# Mutating a nanobody against a RusA family endodeoxyribonuclease

The target is a RusA family crossover junction endodeoxyribonuclease from Eubacteriales.

Target sequence: MRIVLNGVPPSLNRFAGRLNGWEYRGEKERWTSAVQWLAKRELARLGRPAAPDFAHVAITYFFPDRRRRDPDNYGGKFLLDGLTKAGAIRDDSFAHIALTVRGDTDRKRPRTEIVVTEGDKK

Starting nanobody, numbered sequentially along the chain: QVQLVESGGGLVQAGDSLRLSCAASGRIFRLPMMGWFRQAPGKERERVASILSLADVTDYADSVKGRFTISRDNAKRTLYLQMNTLKPEDTAVYYCAAKRGDDWDYWGQGTQVTVSS

This is the structural model for those sequences.
């Protein structure tokens, strides 16, 4: 399945203070709920298949500029939670997924692309 | 505290157009799903239209598809429902709503739309 969201989730280091705790929960809820809804819709279109025992999850971020971003701040936690809640993956553990995270730039259309495919266990 | 406020309802003739507005707090407007519901007297509340902001995906009830358009103005934190080619069957109280998780948790007070023959 393929899911596209407008924009890119905030970097995890943006929430590294006490003042950001409330904003963190808001952004988590926003991004996780959007992924859950889109994934549930796509699963319904596909005949509601059961989550595979093992999946490859590929996340590509298209940033609006070339500013430095470190991949460990863009691990996709909110997105993986949404996929799990929708039943698109069993869970986000090493036993059930392989995760690929890539960064790119698209000034005209910043976005997040998620591709979930059934895979072989590694 | 008032979080969603509808406006723009009224009495119109069949075939007329009307635009509903829903002013939302910034916190509520950031929720990923917003929508319009309606309830006619003696009937259950039904979803009319919904929009997912992070993907610009819209969905409509079959009874309004092609006639109604849901949209957002991010600068004004406002949700709209453009209603064209109104019918007497569209007579109802229209509610703005927002979805936090699996449930529609936030509701406005409603605005009356009456379409006469």
């Amino acid at each position: 399945m393929r899911i596209v969201l407008n924009g890119v989730p905030p970097s995890l280091n943006r929430f590294a203070g006490r003042l950001n705790g409330w904003e963190y929960r808001g952004e988590k809820e926003r991004w996780t709920s959007a992924v859950q809804w889109l994934a549930k819709r796509e699963l319904a279109r596909l005949g509601r298949p059961a989550a595979p025992d093992f999946a490859h999850v590929a996340i590509t971020y298209f940033f609006p500029d070339r500013r430095r971003r470190d991949p460990d701040n863009y691990g996709g936690k909110f997105l993986l939670d949404g996929l799990t809640k929708a039943g698109a993956i069993r869970d986000d553990s090493f036993a059930h997924i392989a995760l690929t995270v890539r960064g790119d730039t698209d000034r005209k259309r910043p976005r997040t692309e998620i591709v979930v495919t059934e895979g072989d266990k590694k | 505290q008032v979080q969603l406020v509808e406006s723009g309802g009224g009495l119109v003739q069949a075939g007329d157009s009307l635009r509903l507005s829903c002013a939302a707090s910034g916190r509520i407007f950031r929720l990923p799903m917003m929508g319009w519901f309606r309830q006619a007297p003696g009937k259950e509340r039904e979803r009319v239209a919904s929009i997912l902001s992070l993907a610009d995906v819209t969905d409509y009830a079959d009874s309004v598809k092609g006639r109604f358009t849901i949209s957002r103005d991010n600068a004004k934190r406002t949700l709209y429902l453009q209603m064209n080619t109104l019918k007497p069957e569209d007579t109802a109280v229209y509610y703005c709503a927002a979805k936090r998780g699996d449930d529609w948790d936030y509701w406005g007070q409603g605005t009356q739309v009456t379409v006469s023959s």

All structures and binding outcomes here are computed predictions, not measurements.

## CDR2 beside the target's strand

Trial 1. Binder L54 packs against target L5, R30, W31 and A34, and forms a backbone-to-backbone hydrogen bond with target N6. How does L54I compare with the reference, the best design so far (here the starting nanobody)?

Prediction: The mutant is a poorer predicted binder, with no reliable pose. Isoleucine is equally hydrophobic but branches nearer the backbone, so shape probably matters here.

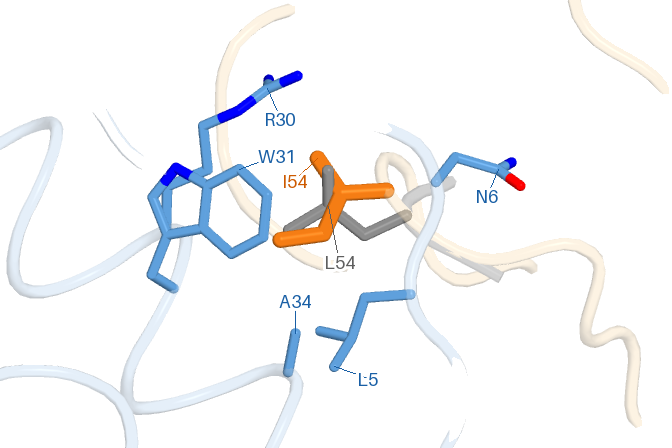
L54I near target L5, N6, R30, W31 and A34, with the old side chain gray, the new one orange and target residues blue. Each close-up shows one of several predicted models, with close polar atoms joined by dashes; the discussion ignores those that don't recur across predictions.

Trial 2. What if the same leucine, lying between the target's strand and helix, is shortened by L54A?

Prediction: This gives a far poorer predicted binder, again without a dependable pose. A methyl group probably cannot fill the space that leucine occupies.

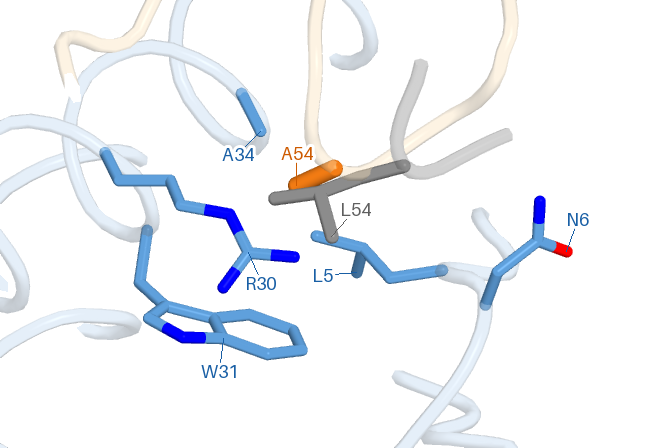
L54A with target L5, N6, R30, W31 and A34.

Trial 3. On either side of L54, binder S53 grazes target N6 and binder D56 hydrogen-bonds to it. What do S53V, L54E and D56S do together?

Prediction: The result is a far poorer predicted binder whose placement is uncertain. A carboxylate in a largely hydrophobic site is a plausible cause, though the other mutations may contribute.

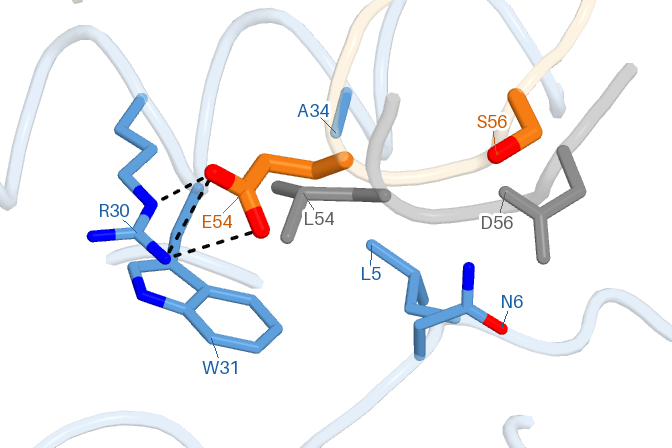
L54E and D56S with target L5, N6, R30, W31 and A34.

## The loops along the target's helix

Trial 4. In CDR1, binder R30 hydrogen-bonds through its backbone to the target's own R30. What is the effect of R30S?

Prediction: It makes a poorer predicted binder, with no trustworthy pose. Serine could make the same backbone bond, so that contact does not explain the result.

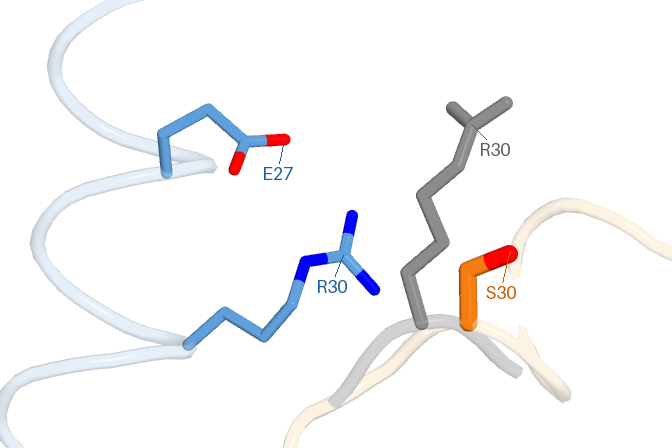
Binder R30S with target E27 and R30.

Trial 5. Besides binder R30's backbone bond, V57 packs on target W37 and R41, and R100 in CDR3 packs and forms a salt bridge with target E29. How do R30D, V57T and R100H fare?

Prediction: Together they yield a poorer predicted binder with an unresolved pose. Threonine adds polarity beside a tryptophan, and the mostly neutral histidine is an unlikely salt-bridge partner, but their effects cannot be separated from R30D's.

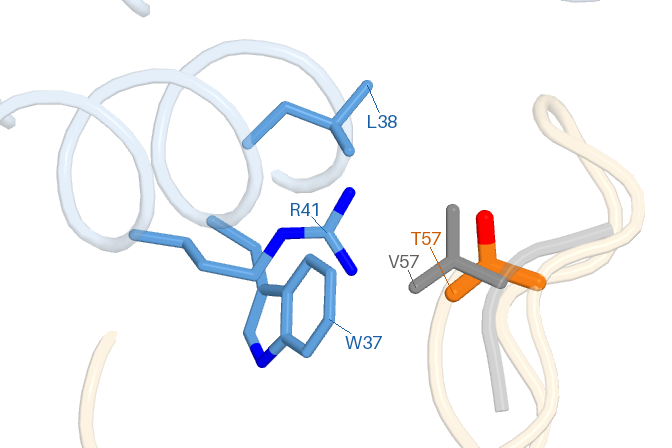
V57T with target W37, L38 and R41.

Trial 6. Binder S53 brushes target N6, L54 sits between strand and helix, and A55 rests on target L38. What follows from S53A, L54Y and A55G?

Prediction: The design is a far poorer predicted binder and has no convincing pose. Tyrosine may be too bulky for the leucine's site, while glycine removes a packing methyl group and may loosen the loop.

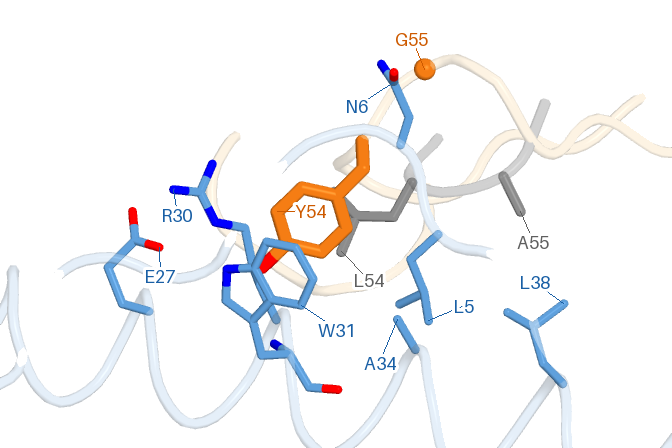
L54Y and A55G with target residues including L5, W31, A34 and L38.

Trial 7. Binder P32 in CDR1 lies against target R30 and S33. What does P32F do?

Prediction: The mutant is a far better predicted binder and becomes the reference. F32 packs on target S33, A34 and W37, while binder L52 gives up its contact with A34. The aromatic ring probably covers nonpolar helix surface that proline cannot reach.

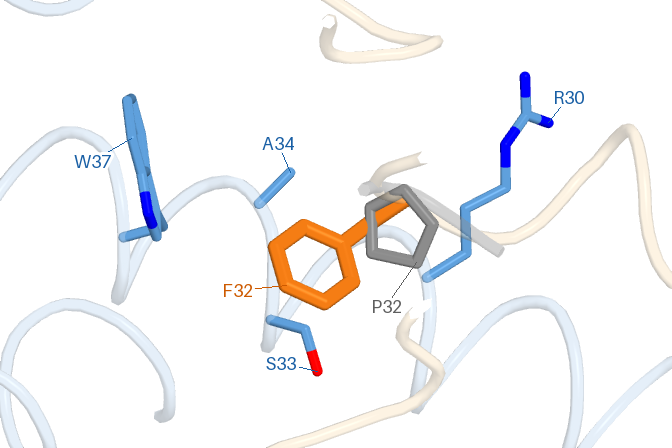
P32F with target R30, S33, A34 and W37.

Trial 8. In this reference, binder M33 packs on target W37, D56 hydrogen-bonds to target N6, and R100 lies against target E29. What happens with M33D, D56R and R100K?

Prediction: A far poorer predicted binder results, and its pose is unreliable. Placing a charge against W37 may be costly, as may reversing the charge beside N6, but neither is tested alone.

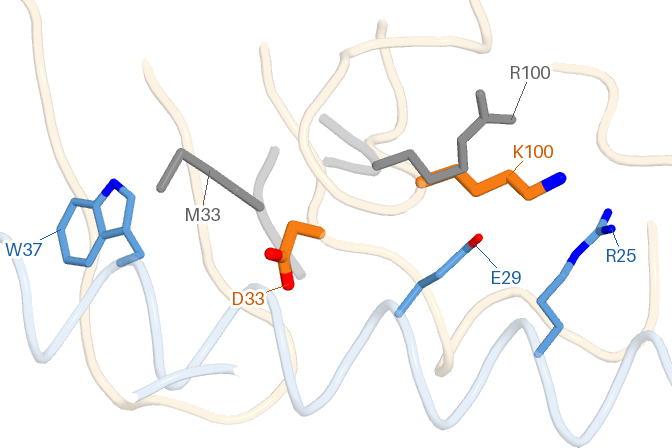
R100K and M33D with target R25, E29 and W37.

## CDR1 and neighboring loop positions

Trial 9. Binder F29 and L31 have no steady target contact. Binder R30 now forms a salt bridge with target E27 and keeps its backbone bond to target R30, whose positive charge lies close to its own. How do F29S, R30S and L31I compare?

Prediction: They produce a better predicted binder, and all three are carried forward. S29 and S30 pack on target G26, S29 makes a backbone hydrogen bond to target R30, and I31 just reaches that arginine. Small residues may let the loop approach the glycine, and relieving charge repulsion may offset the lost salt bridge. Since R30S alone gives a poorer predicted binder in trial 4, its effect seems to depend on its neighbors.

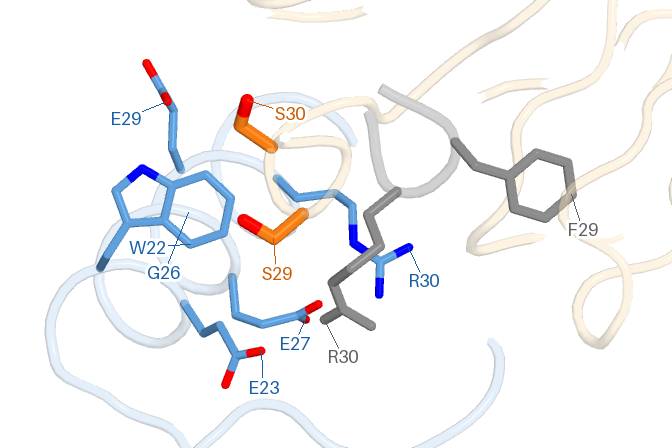
R30S and F29S near target G26, E27 and R30, with the old binder laid onto the new pose.

Trial 10. Binder R27 packs on target W22, S29 contacts target G26 and R30, and D56 hydrogen-bonds to target N6. What about R27S, S29N and D56E?

Prediction: This combination is a poorer predicted binder. N29 keeps the serine's contacts, but S27 loses W22 and E56 only skims N6. Serine is probably too short to reach the tryptophan, and glutamate may be too long for the hydrogen bond.

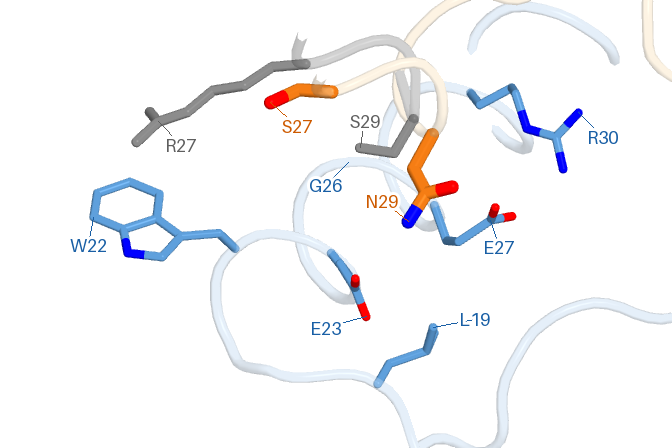
S29N and R27S with target residues including W22, E23, G26 and R30.

Trial 11. Binder S53 in CDR2 now hydrogen-bonds to target R30. What does S53L change?

Prediction: S53L makes a better predicted binder and joins the reference. L53 only grazes target N6 and R30, but binder I31 gains a backbone hydrogen bond to target R30, while binder R100 stops packing on target E29. The benefit may be indirect, through a small shift in how the loops sit.

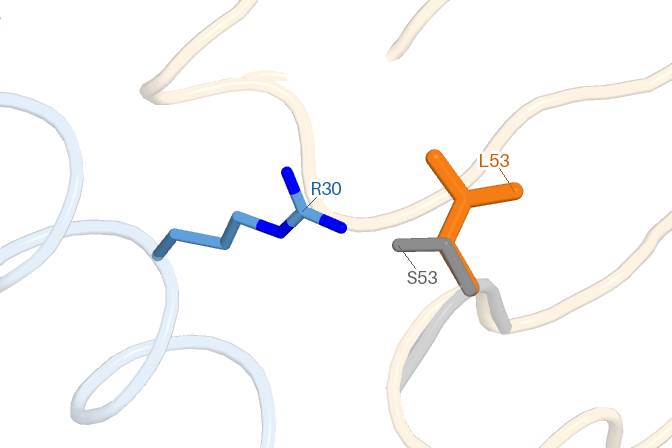
S53L with target R30.

Trial 12. Binder D103 in CDR3 makes no lasting contact with the target. What is the effect of D103S?

Prediction: The mutant is a comparable predicted binder, so the reference stays. S103 is also out of contact, which probably explains why the charge matters little.

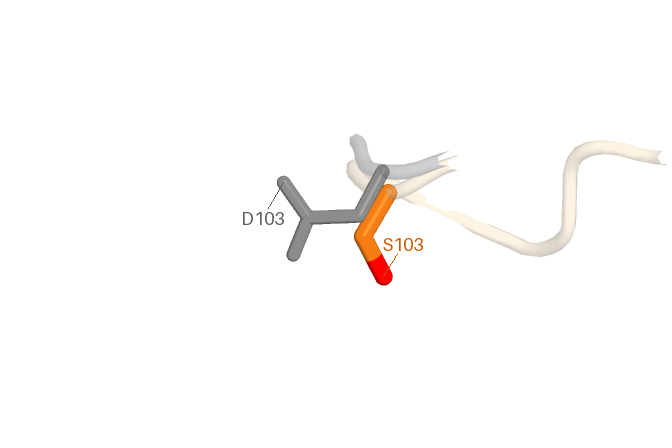
D103S, with no target residue close enough to be drawn.

Trial 13. Binder I31 hydrogen-bonds through its backbone to target R30. How does I31V fare?

Prediction: It is about as good a predicted binder, and the reference keeps I31. Valine retains the bond, suggesting that isoleucine's extra carbon adds little.

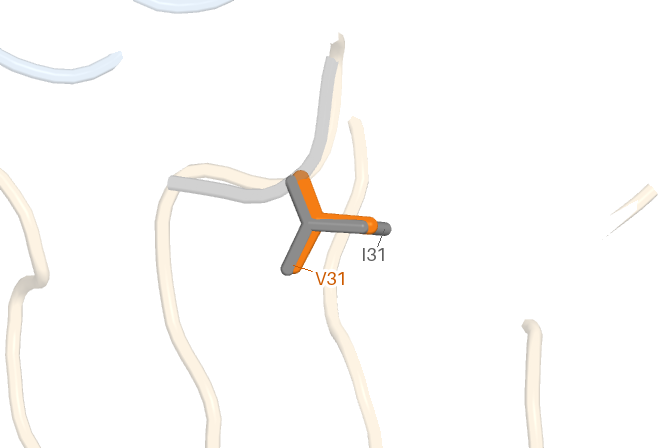
I31V, with no target residue near enough to be shown.

## Around target A34 and W37

Trial 14. Binder F32 packs on target R30, S33, A34 and W37, V57 packs on target W37 and R41, and D105 has no steady contact. What do F32N, V57I and D105L do?

Prediction: They give a far poorer predicted binder. N32 keeps only S33 and I57 only W37, and L105 stays out of contact. Binder A55 gains packing on target L38, while S29 leaves target G26. Losing the aromatic ring is a likely contributor, though it is not isolated.

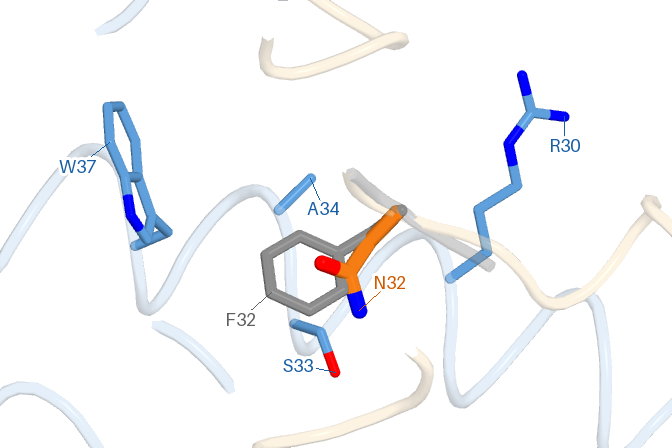
F32N with target R30, S33, A34 and W37.

Trial 15. Binder F32 and L54 both pack on target R30 and A34, among other residues, and A55 lightly touches target V4, N6 and L38. What comes of F32L, L54N and A55G?

Prediction: The outcome is a far poorer predicted binder. L32 holds only S33 and A34. N54 packs on L5 and N6 and hydrogen-bonds to the N6 backbone, but leaves the helix, and G55 merely brushes N6. CDR1 also loses its packing on target W22 and G26. Less hydrophobic coverage of the helix may unsettle the wider interface.

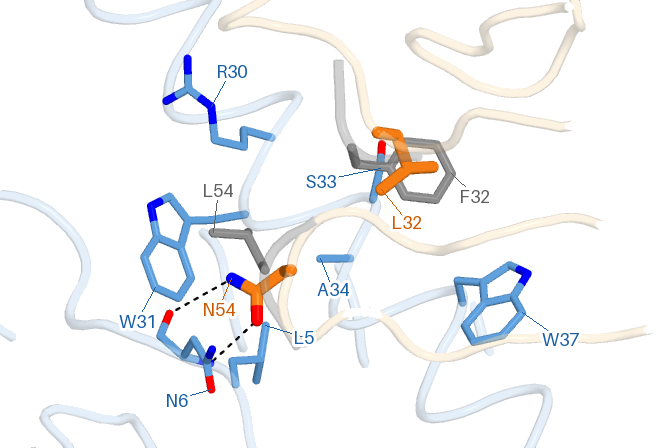
L54N and F32L with target residues including L5, N6, W31, A34 and W37.

## CDR1 near target W22 and G26

Trial 16. Binder S30 packs against target G26. How does S30T compare?

Prediction: Threonine makes a poorer predicted binder, although it still packs on G26. The contacts offer no clear explanation; the added branch may sit awkwardly in this version of the loop.

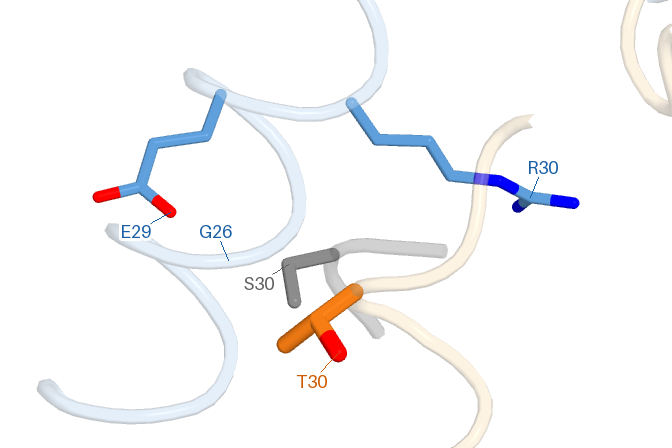
S30T with target G26, E29 and R30.

Trial 17. Binder R27 packs on target W22, I28 grazes target R30, and I31 makes its backbone bond to that arginine. What happens with R27G, I28V and I31R?

Prediction: The mutant is a far poorer predicted binder. G27 and V28 have no steady contacts, R31 loses the hydrogen bond and hardly reaches target R30, and binder S30 leaves target G26. A more flexible loop and repulsion between arginines could both contribute.

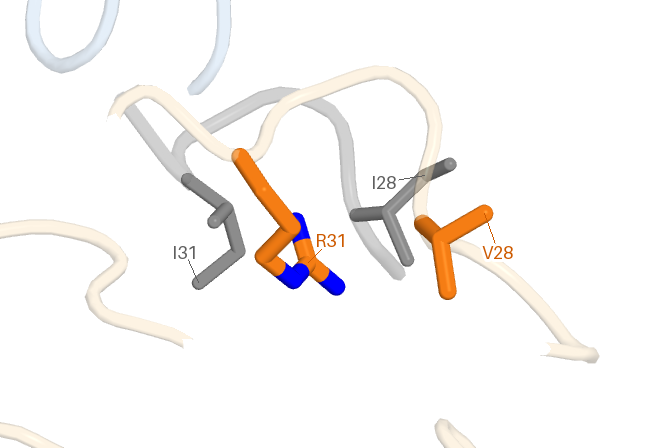
I31R and I28V, with no target residue close enough to be drawn.

## What the target wants from a binder

The best design is the reference from trial 11, carrying F29S, R30S, L31I, P32F and S53L. It is a far better predicted binder than the start, and its interface is modelled with confidence.

Final sequence: QVQLVESGGGLVQAGDSLRLSCAASGRISSIFMMGWFRQAPGKERERVASILLLADVTDYADSVKGRFTISRDNAKRTLYLQMNTLKPEDTAVYYCAAKRGDDWDYWGQGTQVTVSS

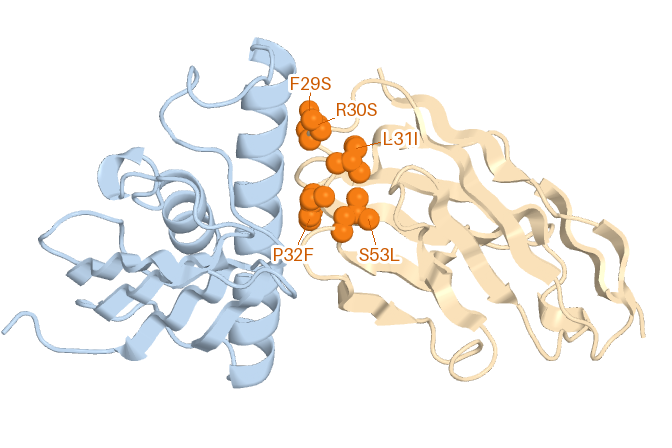
The final complex, with the target pale blue, the binder pale orange and side chains that differ from the start as orange spheres.

The predictions favor hydrophobic coverage of the target's helix. Phenylalanine at binder position 32 spans target R30, S33, A34 and W37, and gives the clearest gain. Leucine at 54 fits against target L5, R30, W31 and A34 while its backbone pairs with N6. Binder M33, L52 and V57 add nonpolar packing around target W37, and leucine is preferred to serine at 53.

In CDR1, the predictions favor serines at 29 and 30 against target G26, introduced together with I31. Isoleucine or valine at 31 keeps the backbone bond to target R30. The design also retains binder R27 on target W22, D56 hydrogen-bonded to target N6, and R100 in a salt bridge with target E29, though none is tested alone.

The predictions argue against replacing L54, even with isoleucine, and against threonine at 30. Less directly, because the evidence comes from combined mutations, they also disfavor polar or charged side chains against target W37, shortening binder R27, and an arginine at 31 beside target R30.